# Fitting an antibody Fv to a cytochrome c5 family protein

A surface that mixes greasy side chains, charges and exposed backbone asks two things of a binder: cover the nonpolar patches, and leave no polar group buried without a partner. The site considered here, on a cytochrome c5 family protein from Gammaproteobacteria, poses this problem across helices and their adjoining loops. Nothing described here has been made or assayed, so every structure and binding effect is a prediction.

Target sequence: MGTTALMVLALGAGGCSRQETAAAQPPHPGEAIYLRSCFSCHASGTAGAPKVGDAEAWAVRIEKGRDALLATTIEGILPAMPARGLCSDCTDEQLAQAIDYMIVASQPAPDDAAK

Starting Fv: VH: QVQLQESGPGLVAPSQSLSITCTVSGFSLTLYALNWVRQPPGKGLEWLGMILWDDFTYYNSALKSRLSISKDNSKSQVFLKMNSLHTDDTARYYCARPSFMSFEYWGQGTTVTVSS VL: DIVLTQSPASLSASVGETVTITCRASGNIGNILAWYQQKQGKSPQLLVYYANRLADGVPSRFSGSGSGTQYSLKINSLQPDDFGSYYCQHFGPNITFGGGTKLEIK

In silico complex, binder last:
């Protein structure tokens, strides 16, 4: 007689979600992927990459929506931004997490955003 | 609870190599980067380098030829090696974990004196 | 590489005063500027990240501001525990610190 142990990870809708805003202190899950795959270009602005932390440059990109940014990252933007940011072994979810990290870092403070 | 603790040799002769260990707890080196920063006595802070979750490294460009950062994930340890020591390398050496493109967690630091 | 220039290098002030420390970047660094406090003999402690966001546990009398190449740390109503050194930092490919500002009691 075989025994099957099924571990079910219970994911509460509102309780397990990652915040995509610039509110909380906990380390962002996309930080590791950002540092490995995105940092060399997006920290310095190499080849016209929008610099992380430049809220004006990123506001235009953020307005297009997260799904559009992910699609652009997956396809790349020739010639300056390679497909998937050269992370061929990253999952789409990992790329989305790196994008979320760049968005959080590139939004203005709440009182600045009210202007 | 995130904790970092450096251990090093204390006193080292010039022209020799420095080896320092950072032991971490409360997080996994398979998920997070770790940085080395030093501070000469009475002077400011100088970043040395960073090792990522997958062993990829970034180094301070002025010191890169003398530095090596490695780690052992199973022991929760990160290692700094610096070759060809000068008396100018006398400093307190810190490890630090980045968060929010800044260093939220620091070790206590360990003092290394380079002297004959 | 970004060079950060802090001013003043040293500053004397009394308890209860308000002080401002500045950090100038050699190029546009956007929001990616942090501030640290270091008391003598201790490790640096993060005060501000993303230019103007307070780290957990930091009193609200500290505030960061600035954008582009000019940044400030303001300390309102100085307390005895605020005296020490302050550093700005940019998280770029070559991570850099300012030269520091020593804040001394008058």
């Amino acid at each position: 007689m075989g025994t099957t142990a099924l571990m079910v990870l219970a994911l509460g809708a509102g309780g397990c979600s990652r915040q995509e805003t610039a509110a909380a202190q906990p380390p962002h899950p996309g930080e590791a992927i950002y540092l490995r795959s995105c940092f060399s270009c997006h920290a310095s602005g190499t080849a016209g990459a929008p610099k992380v932390g430049d809220a004006e440059a990123w506001a235009v990109r953020i307005e297009k929506g997260r799904d559009a940014l992910l699609a652009t990252t997956i396809e790349g933007i020739l010639p300056a931004m390679p497909a998937r940011g050269l992370c061929s072994d990253c999952t789409d979810e990992q790329l989305a997490q790196a994008i979320d990290y760049m968005i959080v870092a590139s939004q203005p403070a709440p009182d600045d955003a009210a202007k | 609870q995130v904790q970092l603790q450096e251990s090093g040799p204390g006193l080292v002769a010039p022209s020799q190599s420095l080896s320092i260990t950072c032991t971490v707890s409360g997080f996994s080196l398979t998920l997070y980067a770790l940085n080395w920063v030093r501070q000469p006595p009475g002077k400011g802070l100088e970043w040395l380098g960073m090792i990522l979750w997958d062993d990829f490294t970034y180094y301070n460009s002025a010191l890169k030829s003398r530095l090596s950062i490695s780690k052992d994930n199973s022991k929760s340890q990160v290692f700094l090696k610096m070759n060809s020591l000068h008396t100018d390398d006398t400093a307190r050496y810190y490890c630090a974990r980045p968060s929010f493109m800044s260093f939220e967690y620091w070790g206590q630091g360990t003092t290394v004196t380079v002297s004959s | 590489d970004i060079v950060l220039t802090q001013s003043p290098a040293s500053l004397s002030a009394s308890v209860g005063e308000t002080v401002t420390i500045t950090c100038r970047a050699s190029g546009n660094i956007g929001n990616i500027l942090a501030w640290y406090q270091q008391k003598q003999g201790k490790s640096p402690q993060l005060l501000v990240y993303y230019a103007n966001r307070l780290a957990d546990g930091v009193p609200s009398r500290f505030s960061g501001s600035g954008s582009g190449t000019q940044y400030s740390l303001k300390i309102n109503s100085l307390q005895p525990d605020d005296f020490g050194s302050y550093y700005c930092q940019h998280f770029g490919p070559n991570i850099t610190f300012g030269g520091g500002t020593k804040l001394e009691i008058k």

Residues are numbered sequentially along each chain, without an antibody numbering scheme. Each trial alters the template, meaning the best design so far, and is compared with it.

## Trial 1: light I32H and Y50F

Light I32 rests on target V52 and G53, and light Y50 on target A105. Predicted affinity is far lower with these replacements, and the template stands. No reliable binding pose emerges. Polar histidine may suit the valine and glycine surface poorly, but the loss of the tyrosine hydroxyl could also contribute.

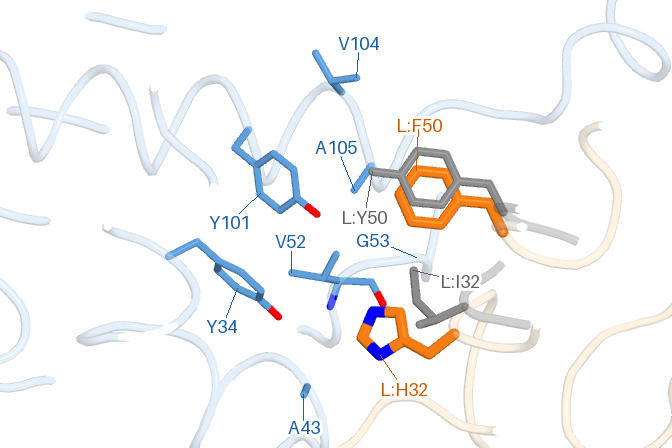
Light I32H and Y50F near target V52, G53 and A105, with old side chains gray, new ones orange and target residues blue. Dashes in these pictures mark polar contacts in a single prediction; the discussion ignores those that don't recur across predictions.

## Trial 2: heavy L31D

Heavy L31 only grazes target A32. The predicted effect of aspartate is neutral, so leucine stays. The new side chain finds no lasting partner, and there was probably little contact to lose.

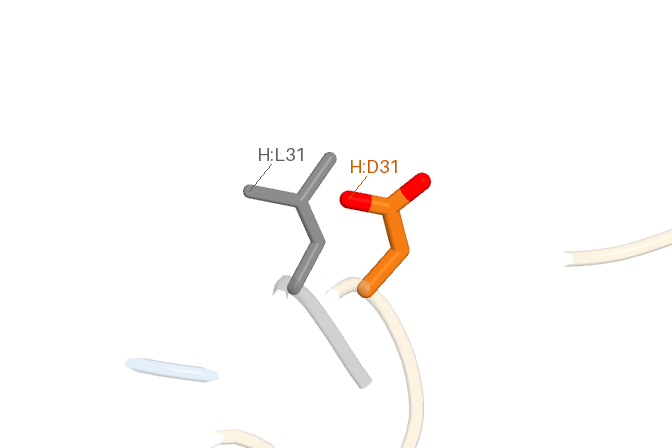
Heavy L31D, with no target residue close enough to draw.

## Trial 3: heavy R97L and light N28D

Heavy R97 has no persistent target contact, while light N28 forms a backbone hydrogen bond with target K51. Predicted affinity is lower, and neither replacement is kept. The pose becomes uncertain. Aspartate might be repelled by nearby target D54, or removing arginine might unsettle the base of CDR-H3.

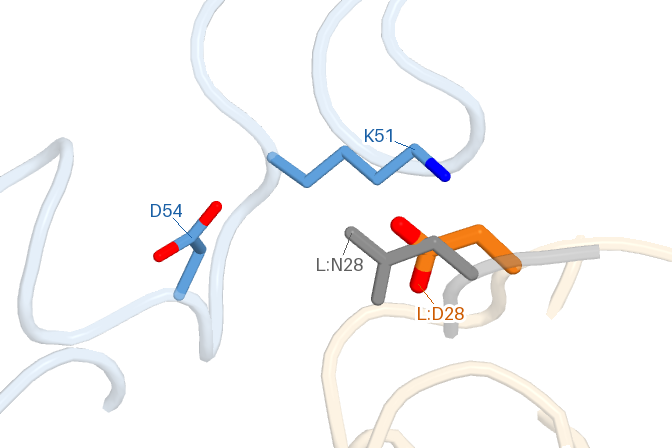
Light N28D beside target K51 and D54.

## Trial 4: heavy L52Q and F56L

Heavy L52 lies against target L35 and R36, and heavy F56 also covers that arginine. The predicted effect is strongly negative, leaving the template unchanged. The variant cannot be placed with confidence. Arginine offers a hydrocarbon stalk and a flat charged tip, so making one neighbor polar and the other nonaromatic plausibly weakens the packing around it.

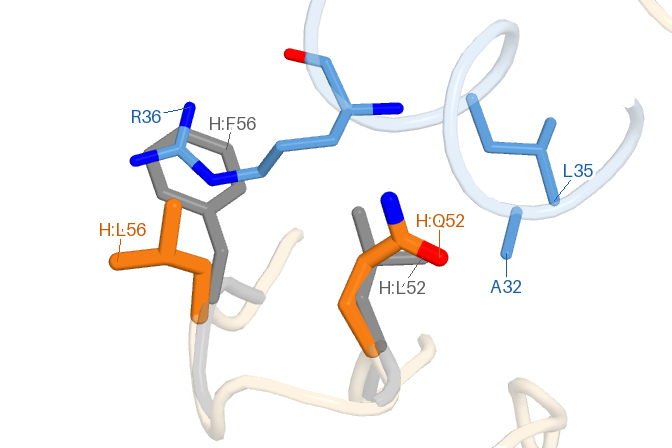
Heavy L52Q and F56L laid onto the template's pose, near target A32, L35 and R36.

## Trial 5: heavy W53Q

Heavy W53 touches target A32 and R36 and hydrogen bonds to the backbone of that alanine. With glutamine, predicted affinity is higher, and this variant becomes the template. The pose shifts, and heavy Q53 retains only the packing on target A32. Lost contacts do not explain a gain; perhaps the smaller, more flexible side chain lets the whole Fv settle more comfortably.

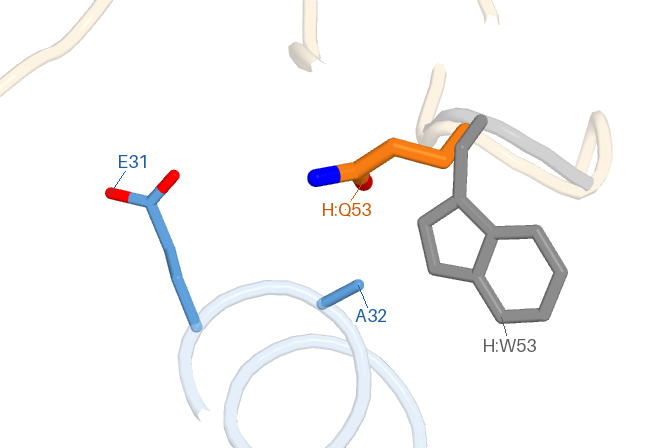
Heavy W53Q near target E31 and A32, with the old binder laid onto the new pose.

## Trial 6: heavy L52A and S99G

Heavy L52 covers target L35 and R36, whereas heavy S99 just brushes target E31. The pair gives far lower predicted affinity and is dropped. No dependable pose is found. Alanine could leave a gap over the target helix, and glycine could loosen CDR-H3.

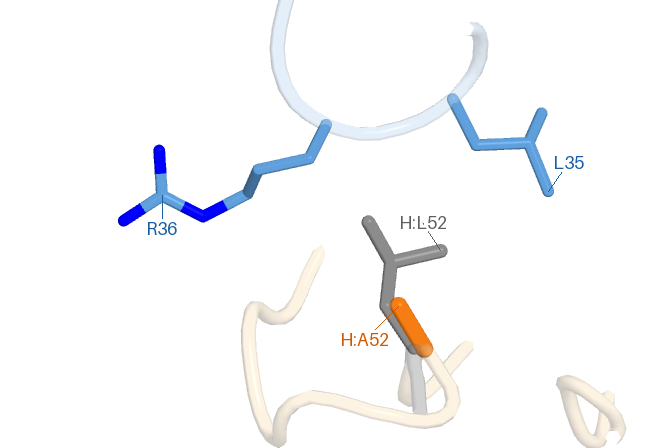
Heavy L52A laid onto the template's pose, facing target L35 and R36.

## Trial 7: light N52Y and G92S

Light N52, initially hydrogen bonded to target D112, has no steady partner in the current pose. Light G92 skims target F39 and A43. The predicted effect is positive, and both replacements enter the template.

Light Y52 now lies on target A109, P110 and A113, and light S92 meets target A43. Framework residues join in: light S65 touches target A113, and light G66 makes a backbone-to-backbone hydrogen bond with it. Light P93 moves from target A43 and S44 to F39. Aromatic rings pack well on proline and alanine, so the tyrosine may secure this stretch, although its share cannot be separated from the serine's.

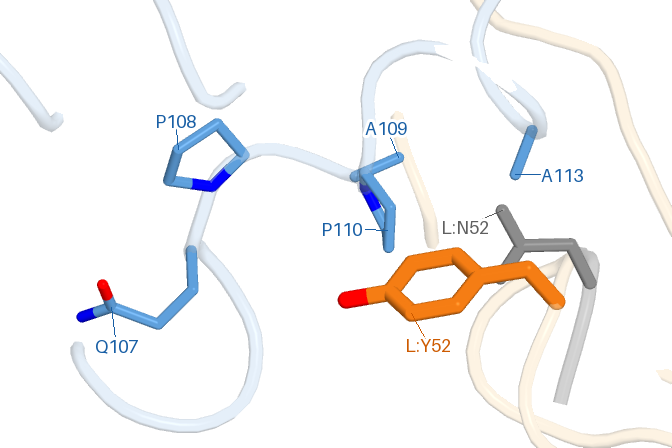
Light N52Y beside target A109, P110 and A113.

## Trial 8: heavy L52F and D54N, light I32Y and Y52R

Heavy L52 contacts target L35 and R36, and heavy D54 forms a salt bridge with that arginine. Light I32 covers target V52 and G53, and light Y52 covers target A109, P110 and A113. Predicted affinity is much lower, so the template holds. Without a credible pose, the cause is open: larger rings may crowd two fitted positions, asparagine cannot form the salt bridge, and arginine brings charge to a nonpolar patch.

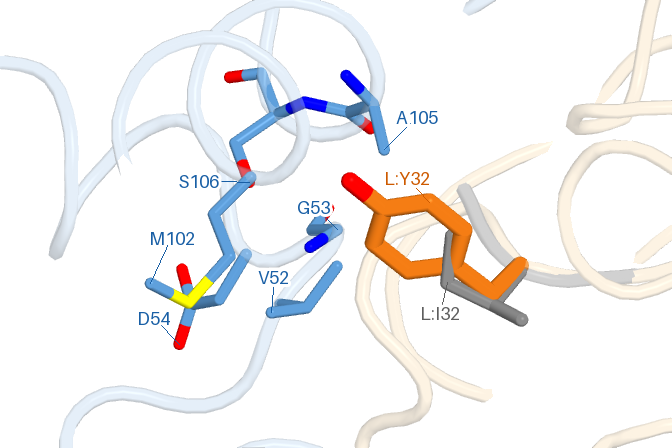
Light I32Y laid onto the template's pose, near target V52, G53 and A105.

## Trial 9: heavy E104D

Heavy E104 makes no sustained contact with the target. Shortening it leaves predicted affinity about the same, and glutamate is retained. Aspartate likewise stays clear of the target, and its unchanged charge probably makes the swap easy to tolerate. A backbone hydrogen bond appears between heavy F100 and target E31, without evident benefit.

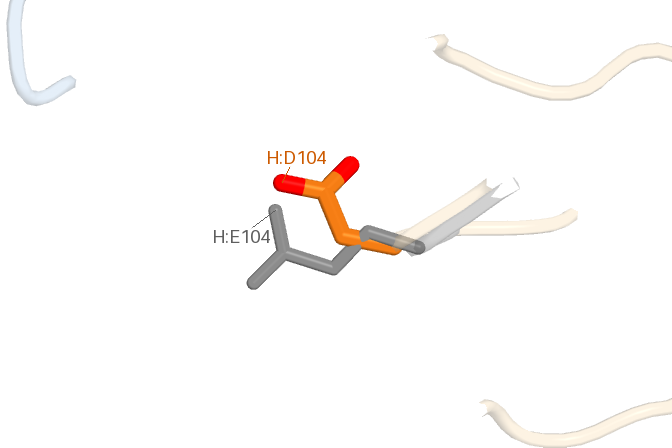
Heavy E104D, with no target residue within drawing range.

## Trial 10: heavy L31F and light H90E

Heavy L31 now rests against target P27, and light H90 lightly touches target A43. Here the predicted effect is negative, and the pair is set aside. Phenylalanine scarcely reaches the proline, and glutamate holds no target contact. Since heavy position 31 tolerated aspartate, albeit in the earlier pose, the new charge in CDR-L3 is a reasonable but unproven suspect.

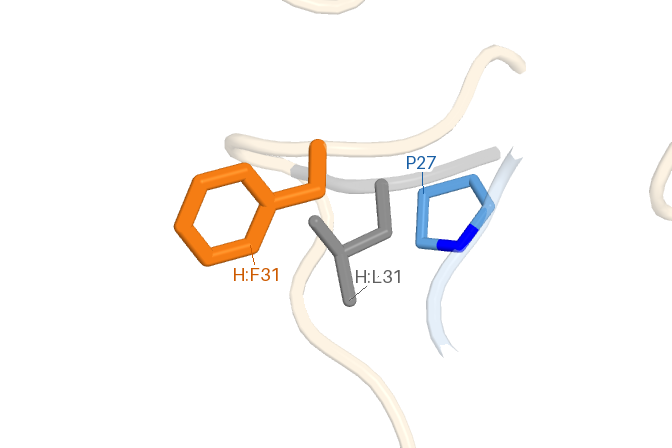
Heavy L31F next to target P27.

## Trial 11: heavy G26P and light I32R

Heavy G26 has marginal contact with target A24, and light I32 sits on target V52 and G53. Far lower predicted affinity rules this variant out, and its pose is unresolved. Proline may distort CDR-H1. However, histidine, tyrosine and arginine at light 32 have all appeared in much weaker predictions, suggesting a need for a compact nonpolar residue, though none was tried alone.

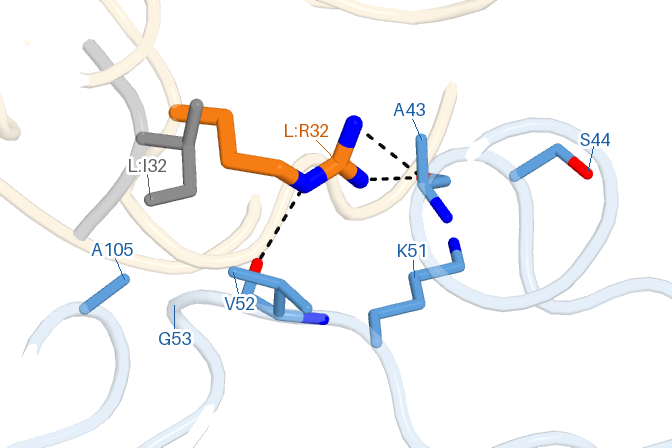
Light I32R near target K51, V52 and G53.

## Trial 12: heavy Y32S and F56I

Heavy Y32 lies on target P27 and hydrogen bonds to the backbone of target Q25. Heavy F56 leans on target R36. Predicted affinity is lower, so both rings stay. Serine only grazes target P27 and E31, and isoleucine hardly reaches R36. Heavy L31 also leaves target P27, and light N28 loses a hydrogen bond to target D54. The smaller side chains apparently cannot span the same gaps.

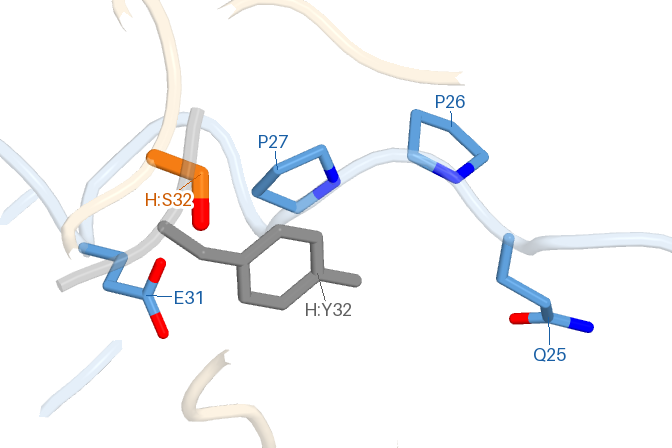
Heavy Y32S near target Q25, P27 and E31.

## Trial 13: light Y50I and Y52G

Light Y50 contacts target A105, while light Y52 spans target A109, P110 and A113. The predicted effect is negative, and the template is unchanged.

Isoleucine still reaches target A105, but glycine leaves its patch uncovered, a likely source of the loss. Heavy M101 also parts from target A105, and hydrogen bonds from light N28 to target D54 and light N31 to target G53 disappear. New contacts, from heavy V2 to target A24 and heavy F100 to target H28 and E31, evidently do not compensate.

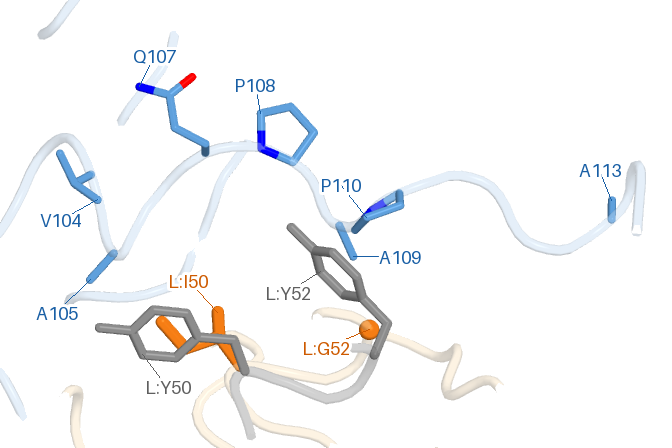
Light Y52G and Y50I near target A105, A109, P110 and A113.

## Trial 14: heavy P98L

Heavy P98 just brushes target E31. Predicted affinity is essentially unchanged, and proline remains. Leucine reaches target L35, a good nonpolar match, but light S92 loses its packing on target A43. The gain and loss may cancel.

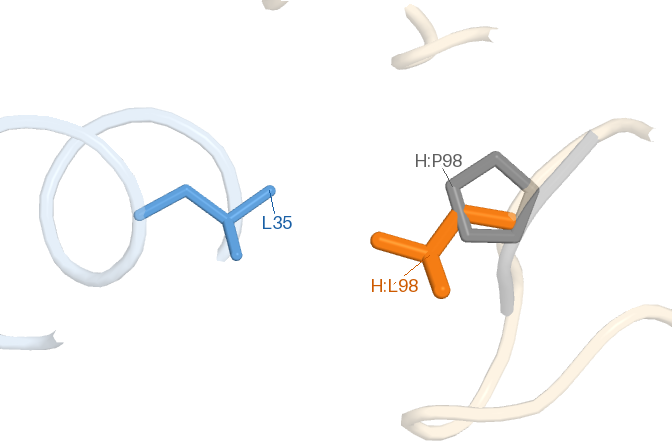
Heavy P98L beside target L35.

## Trial 15: heavy Y32F and S99G, light G30H and Y52I

Heavy Y32 engages target Q25 and P27, and light Y52 covers target A109, P110 and A113. Heavy S99 skims target E31, as light G30 does target G53 and D54. The predicted effect is strongly negative, and none is adopted. With no trustworthy pose, the missing heavy-chain tyrosine hydroxyl, the lost light-chain ring and altered loop flexibility all remain possible causes.

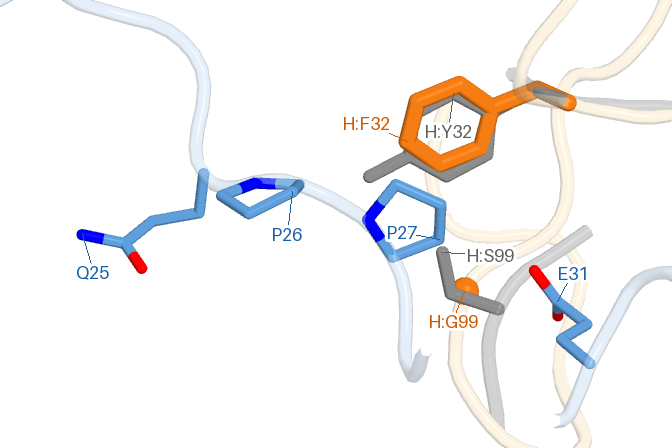
Heavy Y32F and S99G laid onto the template's pose, near target Q25, P27 and E31.

## Trial 16: heavy P98L and F100L, light I29V and Y50W

Heavy P98 grazes target E31, heavy F100 grazes target E31 and Y101, and light I29 grazes target K51 and V52. Light Y50 rests on target A105. Predicted affinity is higher, and all four replacements are carried forward.

Heavy L98 meets target L35, heavy L100 forms a backbone hydrogen bond with target E31, and light V29 has no regular target contact. Light W50 covers both target V104 and A105, and light N31 gains a hydrogen bond to the backbone of that alanine. Tryptophan's broader face is an appealing explanation, but it is not isolated. Heavy P98L was neutral alone, so the gain probably needs at least one of its companions.

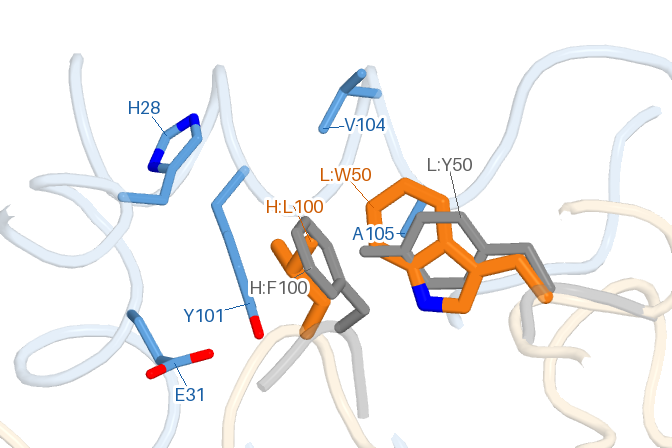
Light Y50W and heavy F100L near target E31, Y101, V104 and A105.

## The resulting design

The variant from trial 16 is the best overall, with a confidently modelled interface and far higher predicted affinity than the start. It carries heavy W53Q, P98L and F100L, and light I29V, Y50W, N52Y and G92S.

Final Fv: VH: QVQLQESGPGLVAPSQSLSITCTVSGFSLTLYALNWVRQPPGKGLEWLGMILQDDFTYYNSALKSRLSISKDNSKSQVFLKMNSLHTDDTARYYCARLSLMSFEYWGQGTTVTVSS VL: DIVLTQSPASLSASVGETVTITCRASGNVGNILAWYQQKQGKSPQLLVYWAYRLADGVPSRFSGSGSGTQYSLKINSLQPDDFGSYYCQHFSPNITFGGGTKLEIK

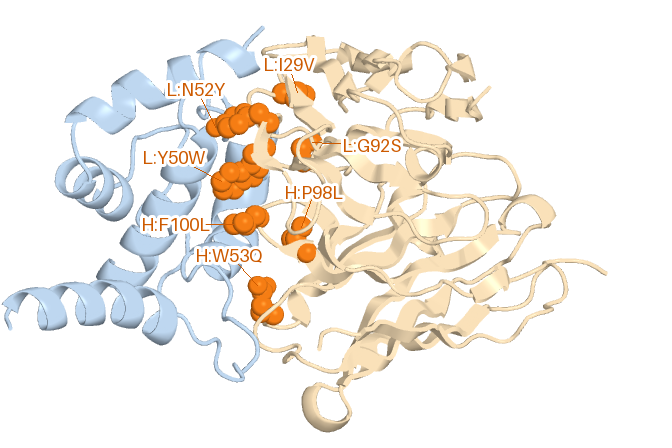
The final complex, with the target pale blue, the binder pale orange and side chains that differ from the start as orange spheres.

## What this target wants from a binder

Around target L35 and R36, the predictions favor leucine at heavy 52, an aromatic ring at heavy 56 and a carboxylate at heavy 54. Beside them, glutamine is preferred to tryptophan at heavy 53, the only gain traced to a single replacement. Heavy M50 and Y58 and light F91 and P93 surround target F39, while heavy M101 contacts target Y34, V52, Y101 and A105. These persistent nonpolar contacts were never varied.

Elsewhere, the favored designs place compact isoleucine at light 32 over target V52 and G53, with light N28 and N31 supplying hydrogen bonds nearby. Aromatic faces suit the proline and alanine patches: heavy Y32 on target P27, light W50 on target V104 and A105, and light Y52 on target A109, P110 and A113.

The predictions argue against polar or bulky residues at light 32, against shrinking, enlarging or adding polarity to heavy 52, and against removing the rings at heavy 32, heavy 56 and light 52. These cautions come from combined replacements, so they are firmer as a pattern than for any single position.